# Fitting a helical minibinder to an EthD domain

The surface this binder covers on its target, an EthD domain-containing protein, has three parts: a helical face bearing aromatic side chains, strands lined with leucine and valine, and a short loop. The binder is an 84-residue helical miniprotein. All structures and effects on binding described here are computed rather than measured, so they may be mistaken.

Target sequence: MATKEKLLRLTLMQYKNPSLSDEEFQKHWSEHHAPMASGWLARNGIIGYTQYHTPPEKRNLASSLAETVGATVAPFDAYIEFMVHNVEDLWKATSDPEYPVKMQPDEQYMFDHGKMQVTVGWVEVYVQDGKVVNIVDGKSAFTQ

Starting binder: SEKEKELEEVLEFYKEYRKKAKGKPLEEAVEILNEMLEKSPNKKLYNFLMPMMFLTIFILEGAITEEEALERHRDFFELWWKHR

Structure prediction before any mutation:
């Protein structure tokens, strides 16, 4: 049985531009940025794009639990994931003229430059829509 | 020319960044990049944050050399300049 190809995930952890309110940032990110970014990314072969919204009220909700167990709350305002077959697909996307023309100005509007963090890894999905996936004969499809 | 001056600033910044980041893991390299961008008086350099991060990833994965990354950075400058 052939080993299933692992999709890669690049994640950006970002902070909102301090000149925006949390409400302004959240609305802009969902309503203005997401439609524009989705088209650009899909056209350039990016397999997945998600926005994970972690505004202060959600981080404050987590703080009491974190204090109780000695944990810390991650301070980012935005967690962005890209799913790709190859990280080079992200270079292809940034080489699309739409990136400097449309994406960069909006990124500069939304985000506090200089506070970005990044991870790169792969994804193994085992439960999707409430169902076990990628388990074949009791074994991971990614490790054969 | 204005283009040549800006290109020289972009490439000098990138080369200084790579000198400081070489041999470091991704997390440290990005911290160095963020710090250098914050301290730079030329704030247009923030337009190159994402390209520099991707080139760093590619170097660390062994997909391209430092020389190839510099060539790609120059290529991105040309794209940015054309559409700025």
């Amino acid at each position: 049985m052939a080993t299933k190809e692992k999709l890669l995930r690049l994640t950006l952890m970002q902070y909102k531009n301090p000149s925006l309110s949390d409400e302004e940032f959240q609305k802009h990110w969902s309503e203005h940025h997401a439609p524009m970014a989705s088209g650009w990314l899909a056209r350039n072969g990016i397999i997945g794009y998600t926005q994970y919204h972690t505004p202060p009220e959600k981080r404050n909700l987590a703080s009491s639990l974190a204090e109780t167990v000695g944990a810390t709350v991650a301070p980012f305002d935005a967690y962005i994931e890209f799913m790709v077959h190859n990280v080079e697909d992200l270079w292809k996307a940034t080489s699309d003229p739409e990136y400097p023309v449309k994406m960069q100005p909006d990124e500069q509007y939304m985000f506090d430059h200089g506070k970005m963090q990044v991870t790169v890894g792969w994804v193994e999905v085992y439960v999707q829509d409430g169902k076990v996936v990628n388990i074949v004969d009791g074994k991971s499809a990614f490790t054969q | 020319s204005e283009k040549e001056k800006e290109l020289e600033e972009v490439l000098e910044f990138y080369k200084e960044y790579r000198k400081k980041a070489k041999g470091k893991p991704l997390e440290e390299a990005v911290e160095i990049l963020n710090e250098m961008l914050e301290k730079s008086p030329n704030k247009k350099l923030y337009n190159f944050l994402m390209p520099m991060m991707f080139l760093t990833i590619f170097i660390l994965e062994g997909a391209i050399t430092e020389e190839e990354a510099l060539e790609r950075h120059r290529d991105f400058f040309e794209l940015w300049w054309k559409h700025r």

Each step adds mutations to the working design, the best so far, and is compared with it. Mutations carry forward only where stated.

## The aromatic face

What follows from aspartate in place of Glu61 and leucine in place of Phe76? Binder Glu61 only grazes target Val87 and Val120, while Phe76 rests against target Trp91 and Tyr99.

The modelled interaction gets weaker. Asp61 meets target Val87, and Leu76 keeps Trp91 but loses Tyr99. Leucine may be too small to span both target rings, although the two mutations cannot be judged separately.

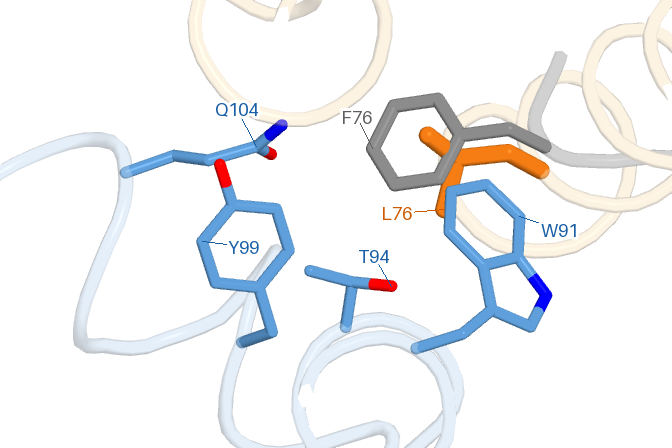
Leucine (orange) in place of Phe76 (gray), with target Trp91, Thr94, Tyr99 and Gln104 in blue. The close-ups each come from a single predicted structure, whose polar contacts are dashed; the description keeps to bonds found in a majority of the models.

How does the binder fare with isoleucine in place of Asn34 and histidine in place of Phe76? Asn34 touches target Gly114 and hydrogen-bonds to the backbone of target Met116; Phe76 spans the two rings.

Predicted affinity decreases sharply, and no reliable bound arrangement emerges. Isoleucine's side chain cannot hydrogen-bond and histidine is more polar than phenylalanine, so two separate patches may suffer at once.

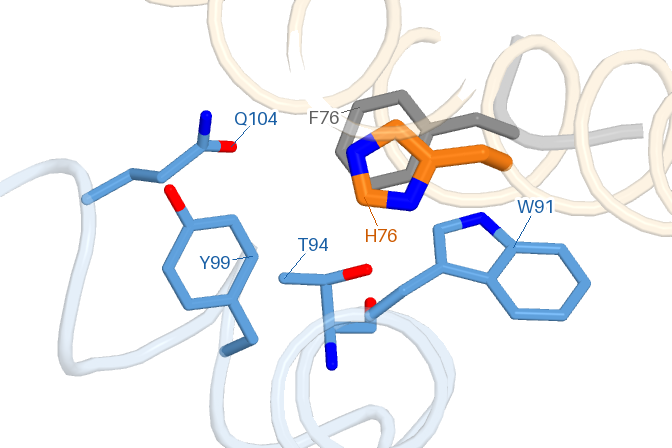
Histidine in place of Phe76, near target Trp91 and Tyr99.

What about glutamine in place of Leu55 and histidine in place of Ala63? Leu55 lies against target Trp91, and Ala63, in a binder loop, brushes target Glu88.

The pair is expected to hurt greatly. The binder's placement becomes too uncertain to read contacts from, but a polar amide is plausibly a poor substitute for leucine beside the tryptophan.

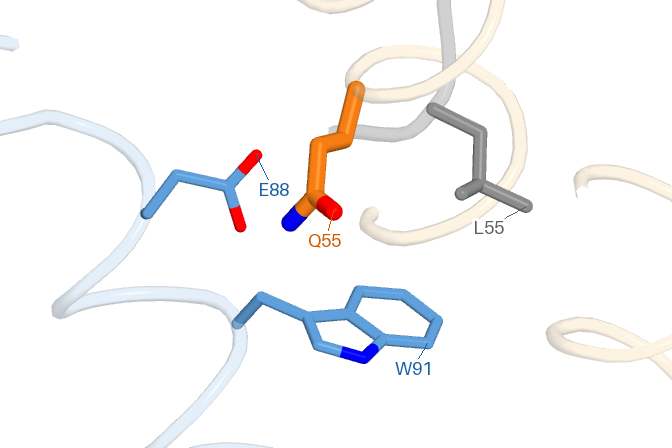
Glutamine in place of Leu55, overlaid on the earlier design's pose beside target Glu88 and Trp91.

## The loop around target Gly114

What happens with arginine in place of Glu38 and glutamate in place of Lys39? Both sit on binder helix 2, without lasting target contact.

Predicted affinity increases, and both mutations enter the working design. Arg38 touches target Gly114 and hydrogen-bonds to its backbone, while binder Asn34 gains target Lys115. Glu39 makes no steady contact, so the likelier contributor is arginine, a long hydrogen-bond donor suited to reaching a backbone carbonyl.

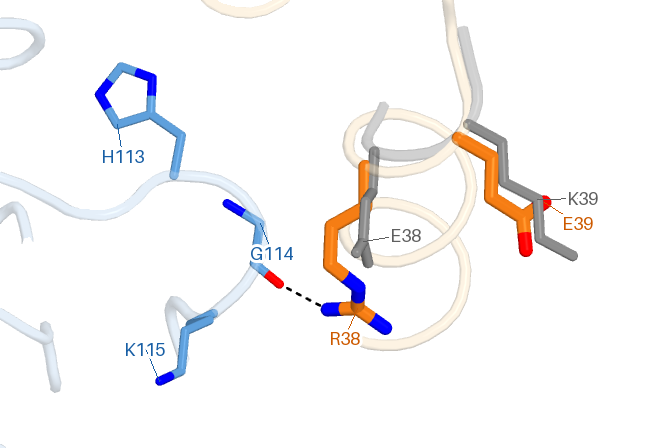
Arginine in place of Glu38 and glutamate in place of Lys39, with target His113, Gly114 and Lys115.

## The strands and the neighboring helical face

What is the effect of phenylalanine in place of Leu26 and leucine in place of Phe58? Leu26, on helix 2, touches target Val118; Phe58, on helix 3, covers target Val87, Glu88 and Trp91.

Predicted affinity is about unchanged. Phe26 spreads over target Leu10, Val118, Thr119 and Val120, while Leu58 retains only Val87. A gain on the strands may offset a loss on the helix.

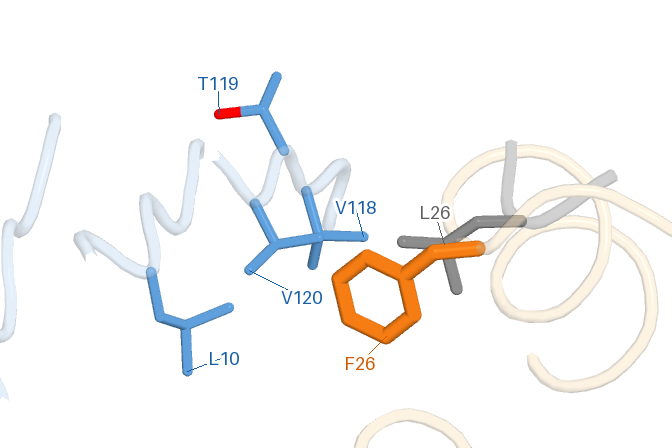
Phenylalanine in place of Leu26, with target Leu10, Val118, Thr119 and Val120.

And tyrosine in place of Phe58, with isoleucine in place of Leu79? Phe58 sits against the target helix as before, and Leu79, on binder helix 4, meets target Ser95, Pro97 and Pro100.

This step is expected to hurt. Tyr58 keeps the ring's contacts and adds hydrogen bonds to the backbone of target Val87 and Trp91, but Ile79 loses Pro97. The bonds may not repay the cost of burying a hydroxyl, or isoleucine may fit less well.

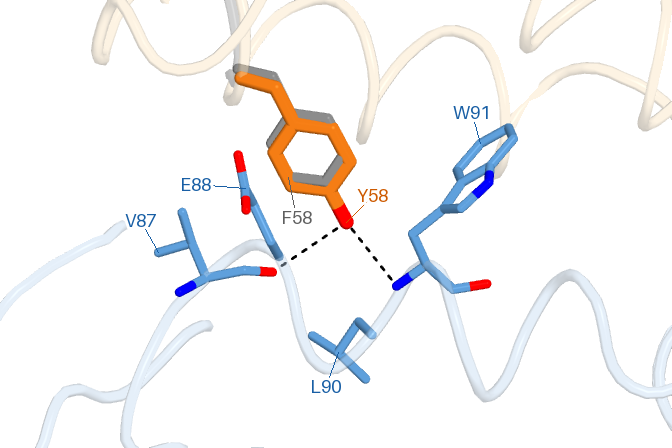
Tyrosine in place of Phe58, with target Val87, Glu88, Leu90 and Trp91.

What comes of isoleucine in place of Leu49 and glutamate in place of Phe76? In the working design, Leu49 contacts target Met116 and Phe76 contacts target Tyr99.

The modelled interaction weakens. Ile49 still reaches Met116, whereas Glu76 only skims the aromatic face. Putting a charge where a nonpolar ring lay is the more probable cause.

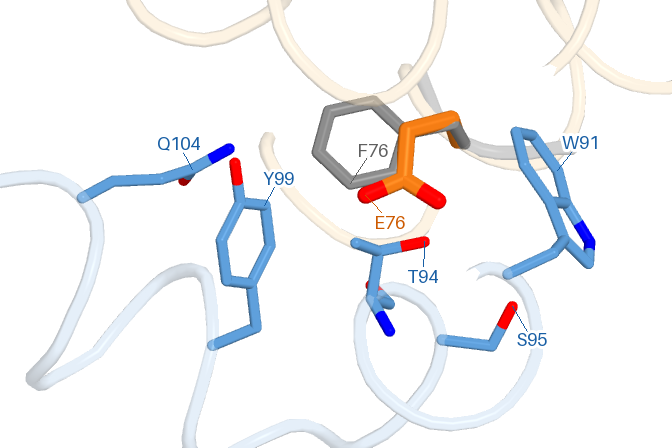
Glutamate in place of Phe76, near target Trp91, Ser95 and Tyr99.

Does anything shift with serine in place of Ala21, phenylalanine in place of Leu26 and leucine in place of Phe58? Ala21, on helix 1, has no steady target partner; Leu26 meets target Val118, and Phe58 the helix carrying target Trp91.

The modelled interaction stays roughly level. Phe26 again covers the strands, and this time Leu58 keeps target Val87, Glu88 and Trp91, though binder Phe54 loses Trp91. Leucine seems adequate at position 58, at least alongside Phe26.

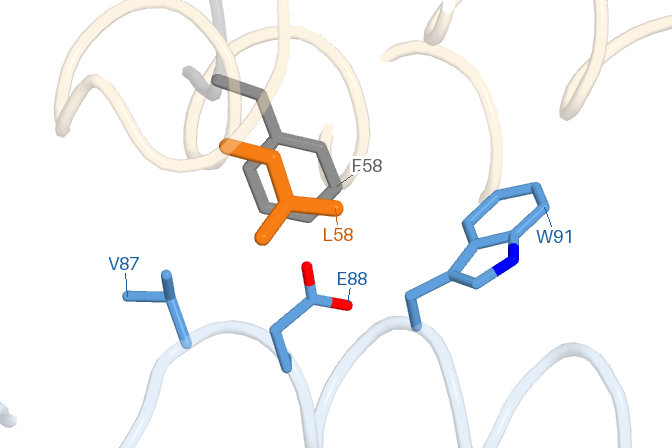
Leucine in place of Phe58, with target Val87, Glu88 and Trp91.

## Around target Met116 and across the interface

How do arginine in place of Asn34 and isoleucine in place of Met50 affect the design? Asn34 touches target Gly114 and Lys115 and bonds to the Met116 backbone. Met50 nestles among target Leu12, Tyr99 and Met116.

Predicted affinity decreases. Arg34 bonds to the Gly114 backbone instead, binder Arg38 loses its hold there, and Ile50 no longer reaches Leu12. The arginines may compete for one site, and isoleucine's early branch may suit the pocket poorly.

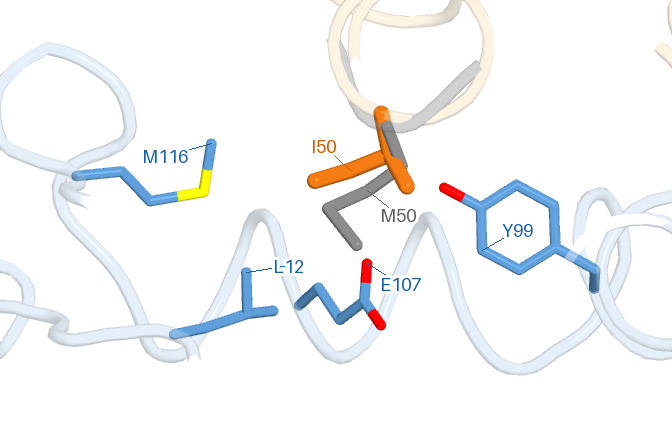
Isoleucine in place of Met50, among target Leu12, Tyr99, Glu107 and Met116.

What if the binder has threonine in place of Asn34, tyrosine in place of Arg38 and histidine in place of Tyr46? Asn34 and Arg38 bond to the target loop's backbone, and Tyr46 leans on target His113.

The combination is expected to hurt. His46 gains a hydrogen bond to His113, but Thr34 merely touches Gly114 and Tyr38 hardly reaches it. Losing the backbone bonds probably outweighs the gain.

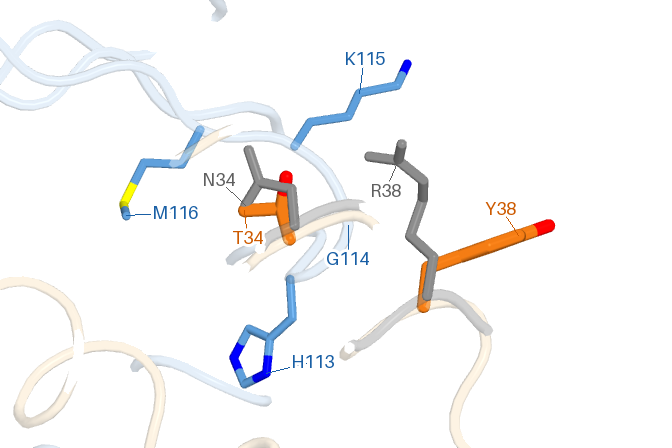
Threonine in place of Asn34 and tyrosine in place of Arg38, along target His113 to Met116.

Where does the design stand with tyrosine in place of Asn34, tyrosine in place of Ile64 and methionine in place of Arg72? Asn34 holds the target loop, Ile64 grazes target Glu88, and Arg72 forms a salt bridge with Glu88 while lying against target Trp91.

The modelled interaction gets weaker. Tyr34 preserves the bond to target Met116, Tyr64 meets Glu88 and Met72 keeps Trp91. However, the salt bridge disappears, as does binder Arg38's bond to the loop; either loss could be responsible.

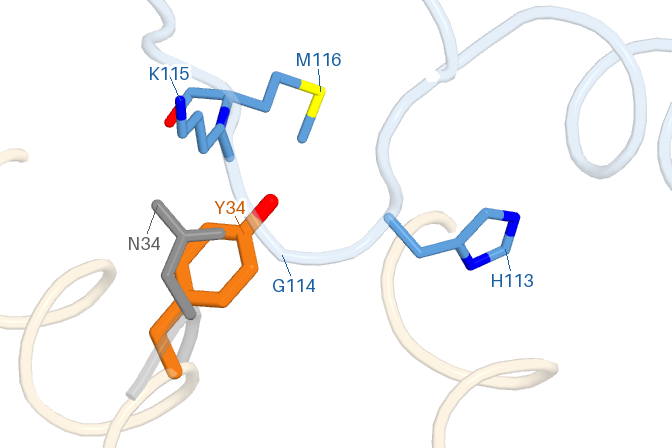
Tyrosine in place of Asn34, beside target Gly114, Lys115 and Met116.

What results from glutamate in place of Arg38, lysine in place of Ile57 and methionine in place of Leu79? The original residues contact, respectively, target Gly114, Val120 and the patch around Pro97.

Predicted affinity decreases steeply, leaving no dependable picture of the complex. Glutamate cannot donate arginine's hydrogen bond, and lysine brings charge to a nonpolar strand surface, but these explanations rest on chemistry alone.

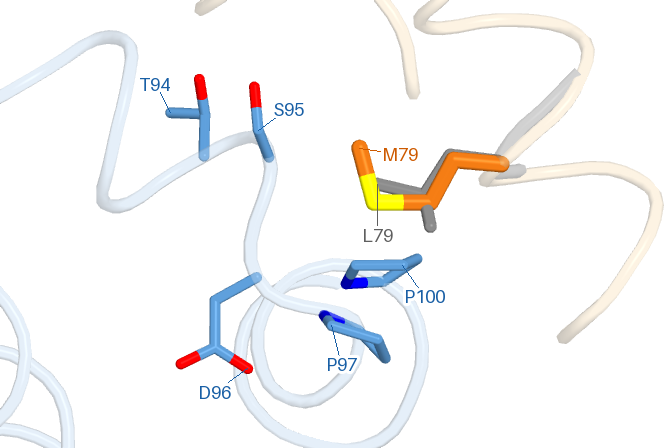
Methionine in place of Leu79, superimposed on the earlier design's pose near target Ser95, Pro97 and Pro100.

How about alanine in place of Val10, glutamine in place of Leu49 and proline in place of Met50? Binder Val10 has no regular target contact; Leu49 and Met50 share target Met116, and Met50 also meets target Leu12 and Tyr99.

These mutations are expected to hurt. Gln49 keeps Met116, but Pro50 only brushes target Tyr99 and Glu107. Proline probably underfills the pocket and may strain binder helix 3.

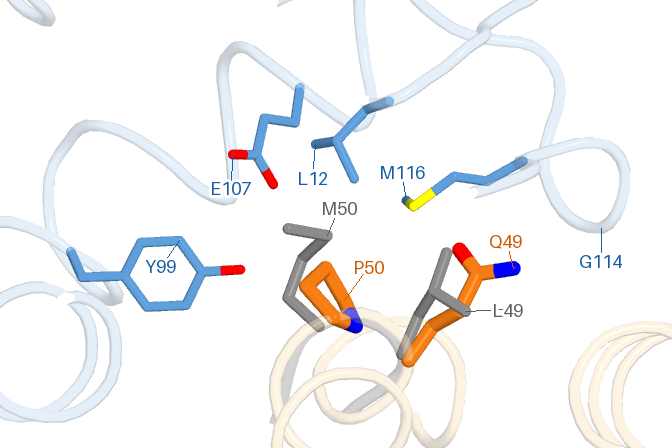
Proline in place of Met50 and glutamine in place of Leu49, with target Leu12, Tyr99 and Met116.

What do glutamate in place of Leu49, leucine in place of Met50 and tyrosine in place of Trp80 do? Leu49 touches target Met116, Met50 fills the adjoining pocket, and Trp80 skims target Pro100 and Gln104.

The modelled interaction gets stronger, and all three join the working design. Glu49 keeps Met116 and hydrogen-bonds to target His113 and the Gly114 backbone. Leu50 retains target Leu12, Tyr99 and Met116, while Tyr80 remains peripheral. New loop bonds beside a still-filled pocket could explain the gain, though no mutation is tested alone.

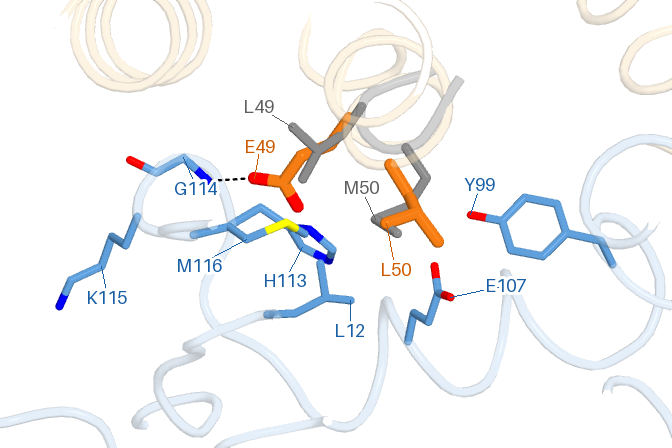
Leucine in place of Met50 and glutamate in place of Leu49, with target Leu12, Tyr99, His113, Gly114 and Met116.

## Binder helix 3 at the center

What changes with valine in place of Phe54 and leucine in place of Ile57? Phe54 sits against target Leu90, Trp91 and Thr94, and Ile57 now contacts target Leu10, Val87, Val118 and Val120.

The modelled interaction becomes much weaker. Val54 loses Thr94, and Leu57 holds only Val120. Removing the large ring probably leaves a hollow in the middle of the interface, although either mutation could contribute.

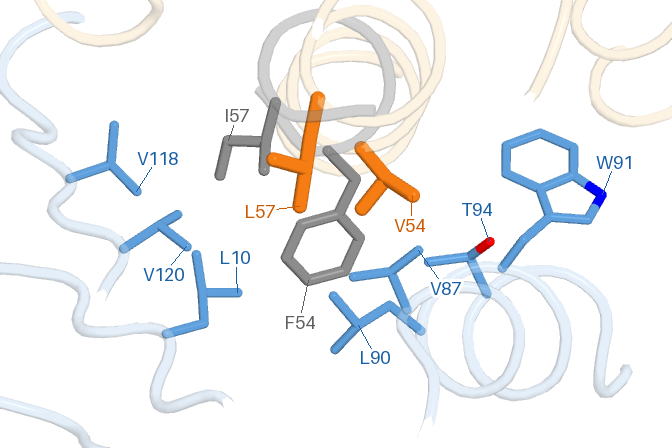
Valine in place of Phe54 and leucine in place of Ile57, with target Leu90, Trp91, Thr94 and Val120.

How does the design respond to leucine in place of Val30, asparagine in place of Glu49 and asparagine in place of Phe58? Val30 touches target Gln117, Glu49 bonds to the loop, and Phe58 covers target Val87, Glu88 and Trp91.

A large decrease in affinity is predicted. Leu30 shifts to target Val118, Asn49 loses the loop bonds, and Asn58 keeps only Glu88. Asparagine seems too short at position 49 and too polar at 58.

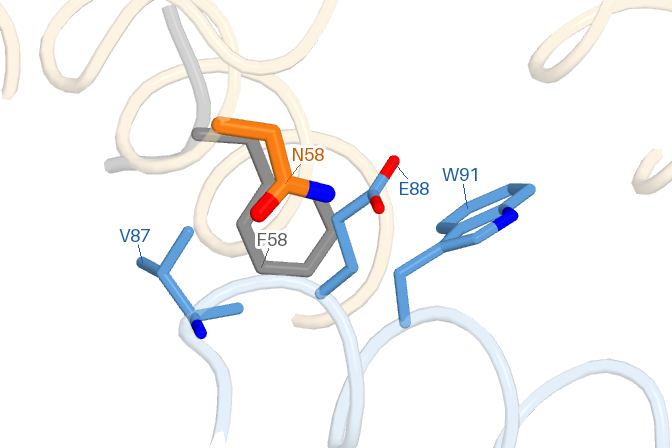
Asparagine in place of Phe58, with target Val87, Glu88 and Trp91.

What of glutamine in place of Glu49 together with valine in place of Phe54? Glu49 bonds to target His113 and Gly114; Phe54 meets target Leu90, Trp91 and Thr94.

This pair is expected to hurt badly. Gln49 still bonds to His113, though not Gly114, and Val54 again loses Thr94. Two large setbacks now share Val54, which suggests, without proving, that the ring matters.

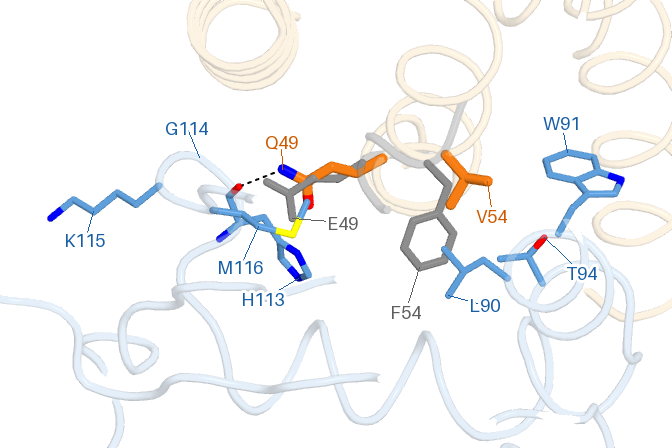
Glutamine in place of Glu49 and valine in place of Phe54, with target Trp91, Thr94, His113 and Met116.

What happens with phenylalanine in place of Leu26, leucine in place of Ile57 and leucine in place of Phe58? Leu26 touches target Val118, Ile57 spans the strands and target Val87, and Phe58 lies along the target helix.

Predicted affinity holds about steady, so the working design stands. Phe26 broadens its strand coverage, Leu57 keeps target Leu10, Val87 and Val120, and Leu58 keeps Val87 and Trp91. Tolerance of Leu57 here points further toward Val54 as the problem in their earlier pairing.

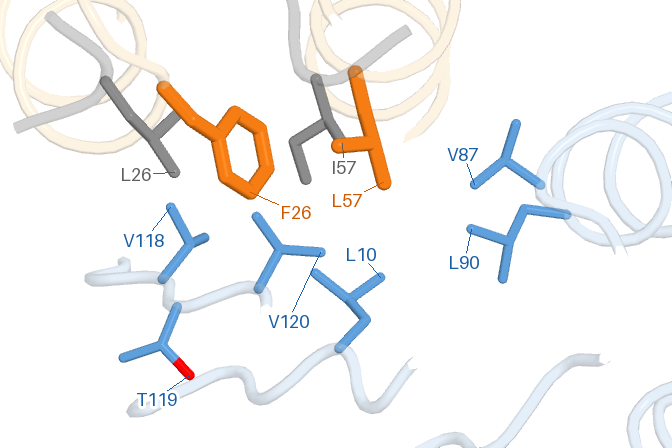
Leucine in place of Ile57 and phenylalanine in place of Leu26, with target Leu10, Val87, Val118 and Val120.

## The whole interface

The best design has arginine in place of Glu38, glutamate in place of Lys39, glutamate in place of Leu49, leucine in place of Met50 and tyrosine in place of Trp80. Its modelled interaction is far stronger than the starting binder's, and its interface is predicted with confidence.

Final binder: SEKEKELEEVLEFYKEYRKKAKGKPLEEAVEILNEMLRESPNKKLYNFELPMMFLTIFILEGAITEEEALERHRDFFELYWKHR

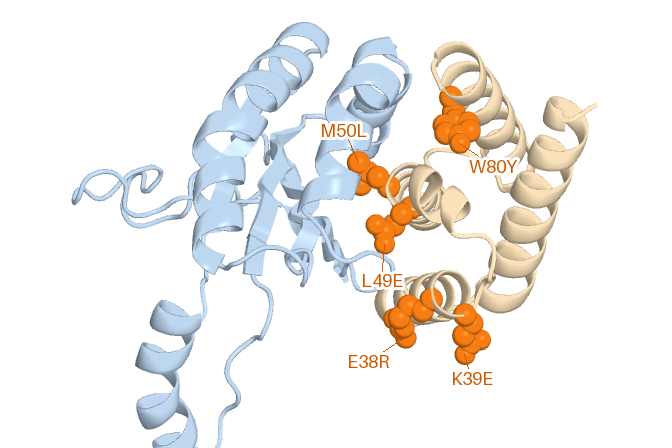
The final complex, with the target pale blue, the binder pale orange and side chains that differ from the start as orange spheres.

The predictions favor a nonpolar center with polar anchors at its edges, although mutations always come in groups, so individual roles are inferred. In the center, they favor phenylalanine at binder positions 54 and 76 and leucine at 55, around target Trp91, with leucine at 50 between target Leu12, Tyr99 and Met116. Binder positions 26, 57 and 58 accept some joint reshuffling of nonpolar side chains.

At the edges, the predictions favor binder Asn34, Arg38 and Glu49 hydrogen-bonding to the target loop, largely through its backbone, and binder Arg72 pairing with target Glu88. They disfavor shrinking Phe54, placing proline at 50, putting polar or charged side chains at 55, 57, 58 or 76, and trading away the loop's backbone bonds for contacts elsewhere.